# Mutational analysis of a minibinder against a tick MD-2-related protein

The starting design was a helical, 65-residue minibinder set against a loop-rich face of an MD-2-related lipid-recognition domain-containing protein from Ixodidae. Nothing here was made or assayed; all structures and binding effects are computed predictions.

Target sequence: MARQYASLAFCLLAITAPVVYGEFSTVQVEPCSEGSTSFVDAVRMTHCSKLPCVVTLNDKPSVEVDFRAARDSKTLRVRVLGAIGDVKPQPFPQFKTDACSFMGVPCPLEAGKSYTAKFDLTMSPSFPPVTAKAVFKGQDAAGEFFCFRVPVELKH

Starting binder sequence: QLKSSLSPKDQEYLRIYVRVIRDMFEAAGIEFTLEEYLKITGDVDPFTEQDKVDFEVARREVLAE

Predicted structure:
Amino acid sequence: MARQYASLAFCLLAITAPVVYGEFSTVQVEPCSEGSTSFVDAVRMTHCSKLPCVVTLNDKPSVEVDFRAARDSKTLRVRVLGAIGDVKPQPFPQFKTDACSFMGVPCPLEAGKSYTAKFDLTMSPSFPPVTAKAVFKGQDAAGEFFCFRVPVELKH
Amino acid sequence: QLKSSLSPKDQEYLRIYVRVIRDMFEAAGIEFTLEEYLKITGDVDPFTEQDKVDFEVARREVLAE
């Protein structure tokens, strides 16, 4: 009983102890192509107080994207890709993509309205120390709503 | 014989990426193949036939490590 309570108290203290949350910073993003950020009003990220964002394997960055819908849509998917050098960006397979279900976006989207998509990034322990760009695409079956890139330096 | 279109440096960068993707597939219990990768990601940024070749070259090199 005493051991179990001490373990529970330690577990509760560990559970309730504040995880060191990175403070959100406004991020100056790069467009993927001309016009691809025209409807992006702000991007905020934890662990990204300056560029390149220095991210370690123990970090769990959070991302918030304020955007305006250029057109009506029933859906929105937000995808994360990695770009290293001049290689075609490669999408990560484990990212939940439906912004309506997972990112706090009240679908359907209405043209001209503002929305905020919120999501976390999962860091892979297999990343070596590398400089790359994280690419964030918002799209439906008919096309793109936004695309932007964030320079990232991955460290161990 | 598959022929990558990437410079040696860019093919090395692609291998870094492919190792991370492989490990994500292993963690999810999904067989790491180009087919399964495109099934999950194929609507984001369509792969050209050369993109598929470059990825498959990198995948084979990574799996041979």

Binder helix 1 lay across target Ile84, Val87, Phe92, Pro93 and the Ser126–Pro128 loop. Helix 2 rested on target Pro91 and Pro93, while acidic residues in the following loop and helix 3 paired with target Arg79, Lys88 and Lys137.

Each step mutated the baseline, meaning the best design up to that point. Below, residues numbered up to 65 belong to the binder, and all higher numbers to the target.

## 1. V44E/F47M

In the binder loop, Val44 packed against target Arg79, and Phe47 against Lys88. Replacing both was predicted to diminish binding, so the baseline was kept. Glu44 formed salt bridges with Arg77 and Arg79, but Met47 only grazed Lys88, and Tyr17 left Gly82 and Ile84. The lost packing may have outweighed the charge pairing, although neither mutation was examined alone.

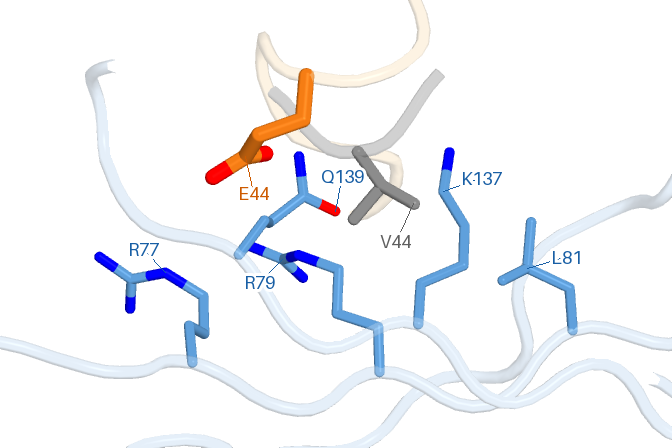
V44E near target Arg77, Arg79 and Gln139, with the old side chain gray, the new one orange and target residues blue. These views use one predicted model apiece and draw its polar contacts as dashes; the text goes by what most predictions agree on, which may be fewer bonds.

## 2. T41Y

Thr41, in helix 2, rested on target Pro91. The tyrosine variant was predicted to bind worse and was dropped. Tyr41 still touched Pro91, but Tyr37 lost its hydrogen bond to that residue's backbone and Val44 left Arg79. The bulky ring probably disturbed its neighbors.

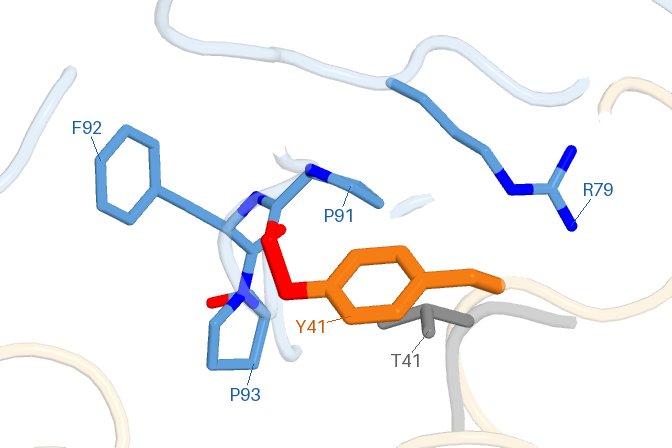
T41Y beside target Pro91, Phe92 and Pro93.

## 3. T41M

The same threonine on Pro91 was changed to flexible, nonpolar methionine. This was expected to reduce affinity, and threonine stayed. Met41 extended to Phe92 and Pro93, while Met24 lost Phe92 and Phe47 lost Lys88. A longer side chain here seemed to compete with existing packing.

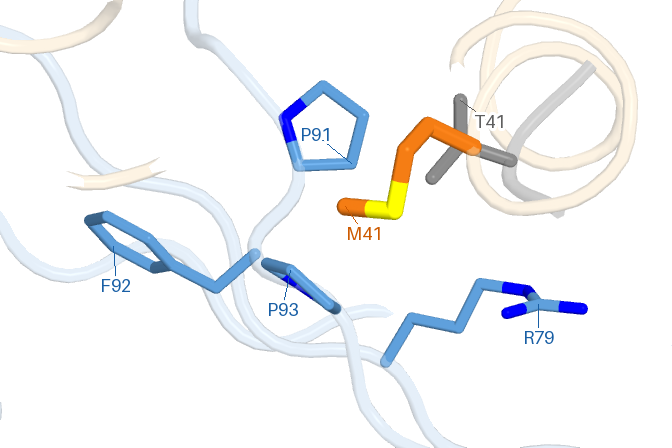
T41M with target Pro91, Phe92 and Pro93.

## 4. Y13E

Tyr13, in helix 1, covered target Ile84 and Gly85. Glutamate left predicted binding about the same, and the baseline stood. Glu13 hydrogen-bonded to the Asp86 backbone and touched Val87, perhaps compensating for the lost aromatic packing.

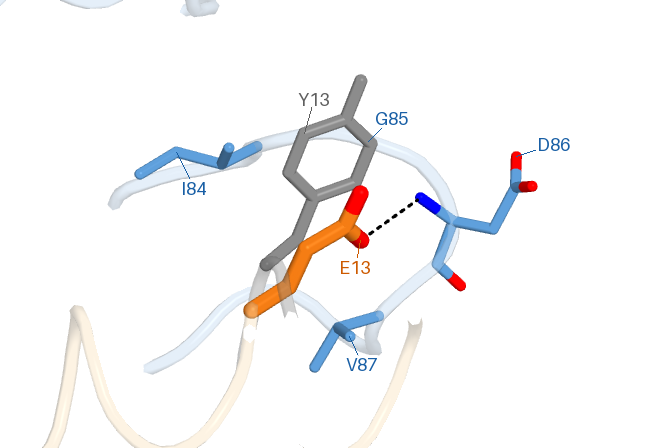
Y13E along target Ile84, Gly85, Asp86 and Val87.

## 5. Y37N

Tyr37, in helix 2, both packed on target Pro91 and hydrogen-bonded to its backbone. With asparagine, the design was less likely to bind, by the model, and was set aside. Asn37 scarcely reached Gln90 or Pro91, suggesting that a polar group needed tyrosine's length to be useful here.

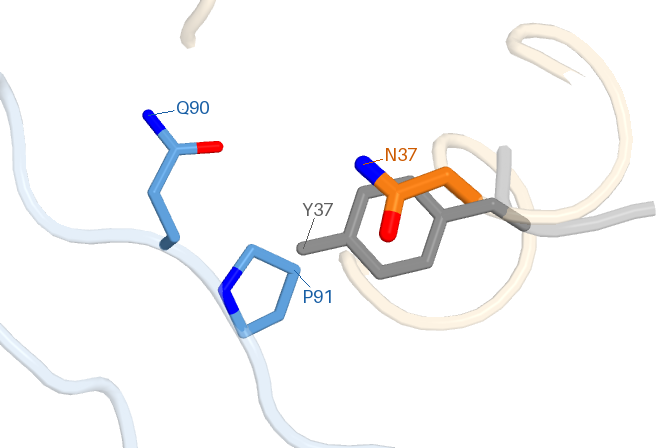
Y37N opposite target Gln90 and Pro91.

## 6. Y37T

Threonine next replaced the same tyrosine at Pro91. The variant was predicted to bind worse, so Tyr37 remained. Thr37 had no lasting target contact, and Met24 lost Phe92. Its hydroxyl apparently lay too far back to substitute for tyrosine's.

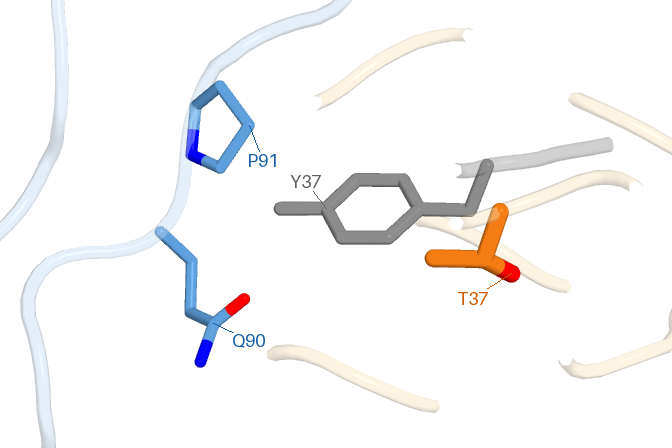
Y37T opposite target Gln90 and Pro91.

## 7. V44M

Val44, the loop residue against target Arg79, became methionine. Little change in affinity was expected, and the mutation was not adopted. Met44 kept Arg79 and added Leu81, and Asp43 gained a salt bridge to Arg77, but Asp45 stopped packing on Lys88. The site seemed to tolerate a longer nonpolar side chain without benefiting from it.

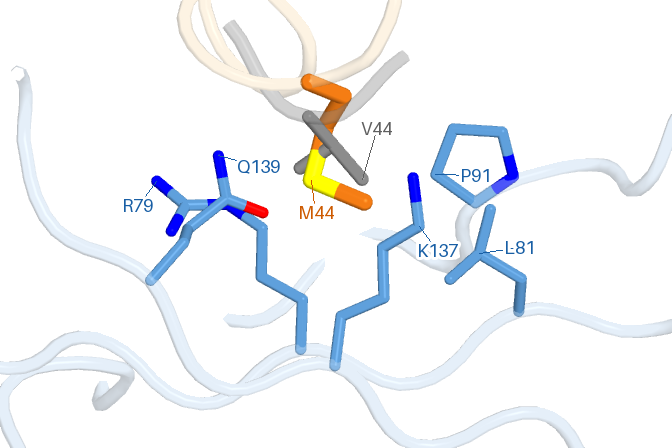
V44M near target Arg79 and Leu81.

## 8. D54N

Asp54, in helix 3, had no persistent contact with the target. Changing it to asparagine was predicted to boost binding, and this design became the baseline. Asn54 also stayed clear of the target, so contacts did not explain the gain. Removing a negative charge may have eased repulsion within the acid-rich binder.

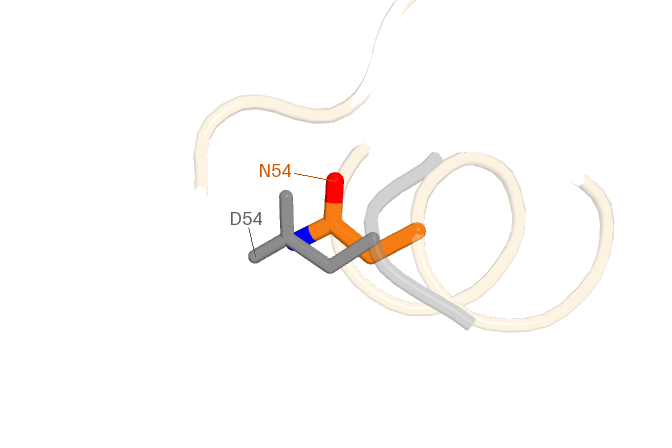
D54N, with no target residue close enough to be drawn.

## 9. D10N/L14A

In helix 1 of the baseline, Asp10 touched target Val87 and Leu14 touched Gln90. Together, the mutations were expected to reduce affinity, and the pair was not kept. Asn10 held Val87, but Ala14 lost steady contact with the target and Ile16 left Ile84. Shortening the leucine plausibly loosened this end of the helix.

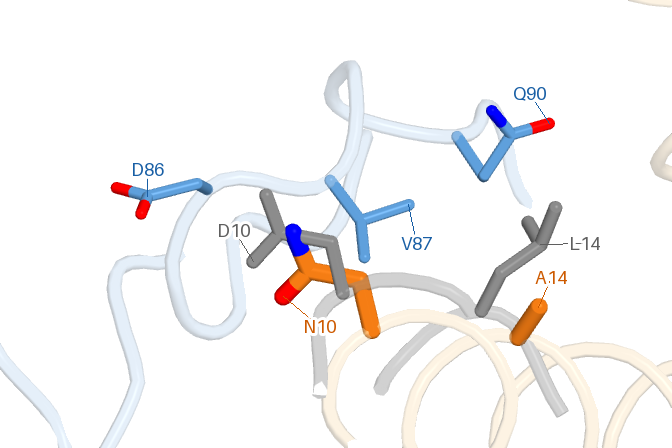
D10N/L14A beside target Asp86, Val87 and Gln90.

## 10. D10N

Asp10, which packed on target Val87 near the acidic Asp86, was now mutated alone. The design was predicted to bind better and became the baseline, carrying D10N and D54N. Asn10 preserved the Val87 contact, so the neutral amide probably helped by relieving repulsion from Asp86. This also implicated L14A in the previous step's loss.

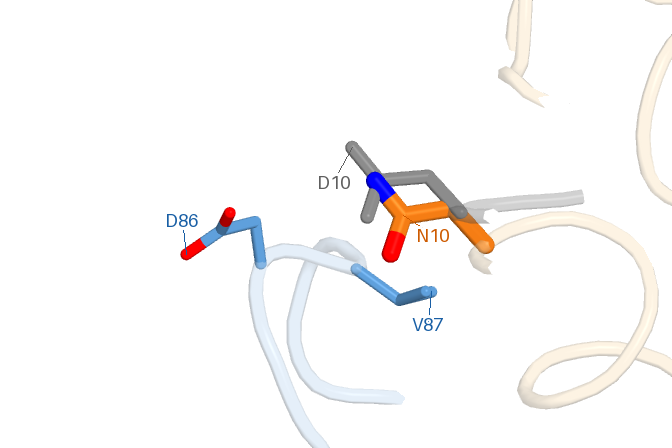
D10N next to target Asp86 and Val87.

## 11. D43T/T48V

In the binder loop, Asp43 formed a salt bridge with target Arg79, while Thr48 merely brushed Lys88. The double mutation was predicted to diminish binding and was discarded. Neither new residue made more than glancing contact, and both the Arg79 bridge and the Asp45–Lys88 bridge disappeared. Weaker pairing with this basic patch was the likely cause, though the mutations were not separated.

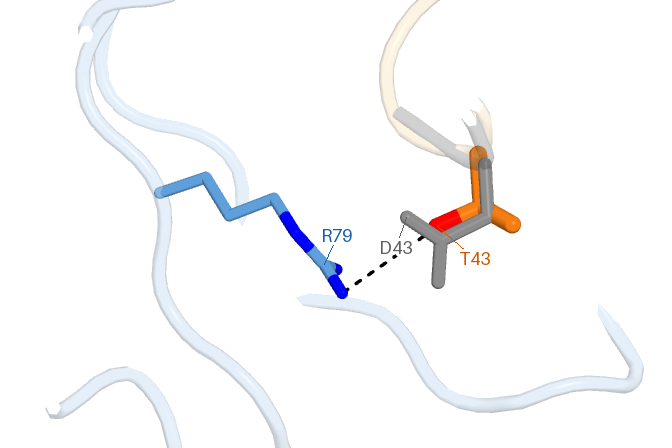
D43T beside target Arg79.

## 12. L14A/F55H

Leu14 packed on target Val87 and Gln90, and Phe55, in helix 3, lightly touched Gln90. By the model, the double mutant was far less likely to bind, leaving the baseline in place. Ala14 retained only Val87, His55 had no steady contact, and Tyr37 lost its hydrogen bond to Pro91. The result fitted a need for leucine's bulk, but F55H may have contributed.

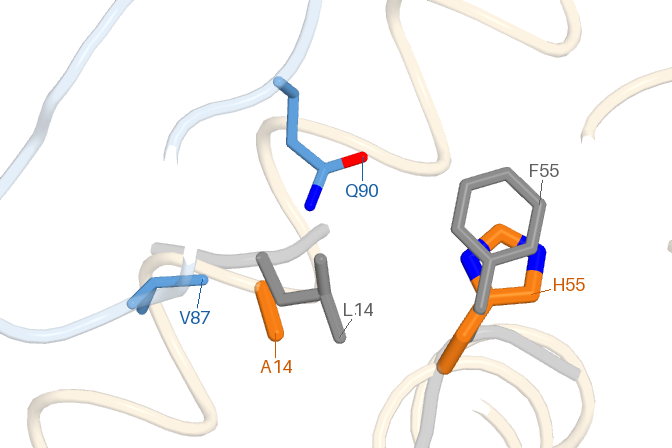
L14A/F55H near target Val87 and Gln90.

## 13. Y17L/E61A

Tyr17, in helix 1, hydrogen-bonded to the backbone of target Gly82, Ala83 and Ile84 and packed on those residues, Gln90 and Phe92. Glu61, in helix 3, had no steady target contact. The pair was expected to enhance affinity greatly, and both mutations entered the baseline.

Leu17 packed on Gly82, Ile84 and Gln90 without the hydrogen bonds, while Ala61 remained away from the target. Leucine may have fitted this largely nonpolar site without the cost of burying a hydroxyl, and alanine may have stabilized helix 3. Their contributions could not be told apart.

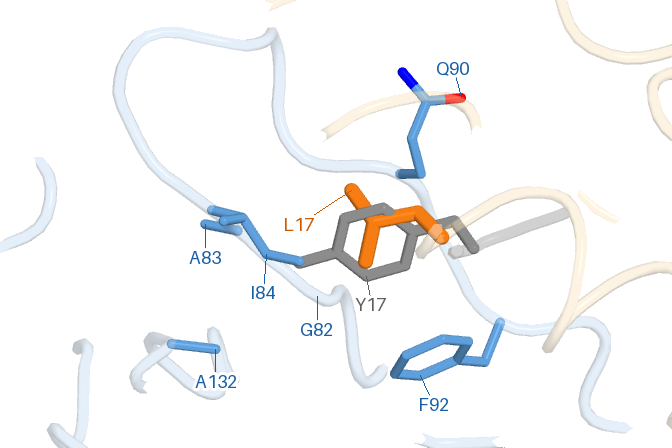
Y17L among target Gly82, Ala83, Ile84, Gln90 and Phe92.

## 14. Y37S

Tyr37, still packed and hydrogen-bonded against target Pro91, was changed to serine. Much worse binding was predicted, and tyrosine was retained. Ser37 made no stable contact, and Ile40 gained Pro91 but lost Phe95. As with asparagine and threonine, a short side chain seemed unable to span the gap.

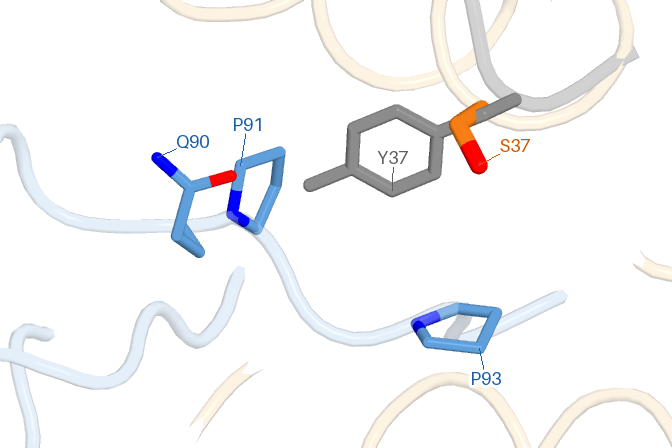
Y37S facing target Gln90, Pro91 and Pro93.

## 15. M24Y/T41Q

Met24, in helix 1, lay on target Phe92 and Pro93, and Thr41 on Pro91. These mutations were jointly predicted to diminish binding and were not carried forward. Tyr24 added a hydrogen bond to the Thr122 backbone, and Gln41 bonded to Arg79 and Phe92. However, Ala28, Ile30 and Ile40 all lost Phe95, suggesting that the new polar contacts did not repay the lost hydrophobic packing.

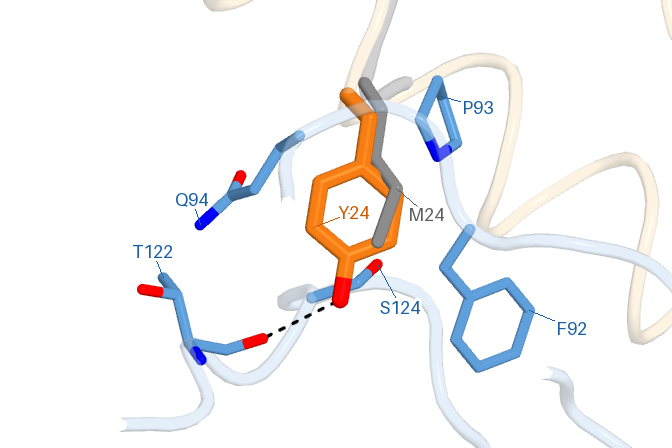
M24Y near target Phe92, Pro93, Gln94 and Thr122.

## 16. A28K/F55A

Ala28, at the end of helix 1, packed on target Phe95, while Phe55 skimmed Gln90. The variant was expected to have reduced affinity, so the baseline was unchanged. Lys28 kept Phe95, Ala55 had no steady contact, and Tyr37 moved from Pro91 to a hydrogen bond with Gln90. That shift may explain the loss, but either mutation could have caused it.

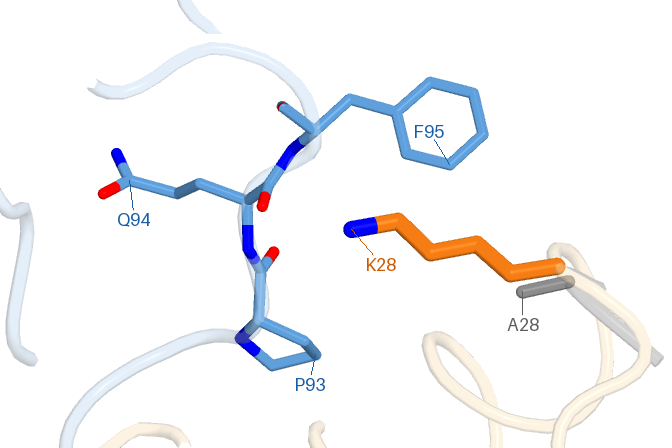
A28K beside target Pro93, Gln94 and Phe95.

## Final design and target preferences

The best design, from step 13, carried D10N/Y17L/D54N/E61A. It was predicted to bind far better than the start, with a confidently modelled interface.

Final binder sequence: QLKSSLSPKNQEYLRILVRVIRDMFEAAGIEFTLEEYLKITGDVDPFTEQDKVNFEVARRAVLAE

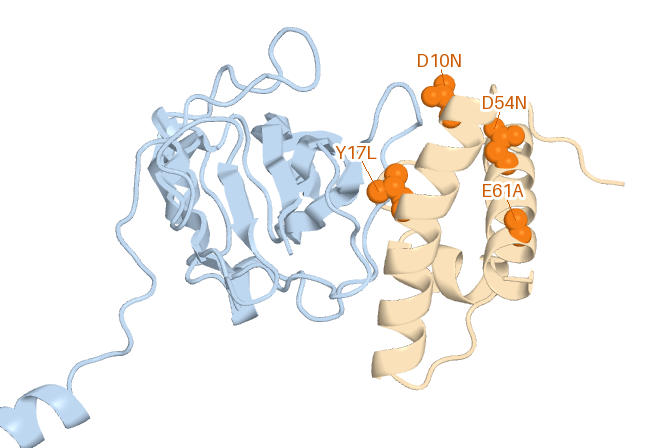
The final complex, with the target pale blue, the binder pale orange and side chains that differ from the start shown as orange spheres.

The predictions favored a largely nonpolar helix 1 face, with Leu14 on target Val87 and Gln90 and Leu17 on Gly82 and Ile84, although Leu17 was assessed only alongside Ala61. Val20, Ile21, Met24 and Phe25 covered the Phe92–Pro93 patch, while Ala28, Ile30 and Ile40 met Phe95. At target Pro91, they favored Tyr37, which supplied both a ring and a hydrogen bond, beside the compact Thr41.

The preferred charge depended on location. Acidic Asp43, Asp45 and Asp51 complemented target Arg79 and Lys88, whereas neutral asparagine was favored at position 10, near Asp86, and at position 54, away from the interface. Position 13 tolerated glutamate, and position 44 methionine.

The predictions argued against shortening Leu14 or Tyr37, enlarging Thr41, and trading nonpolar packing for extra polar contacts. Paired mutations also suggested caution in removing Asp43 or Phe55.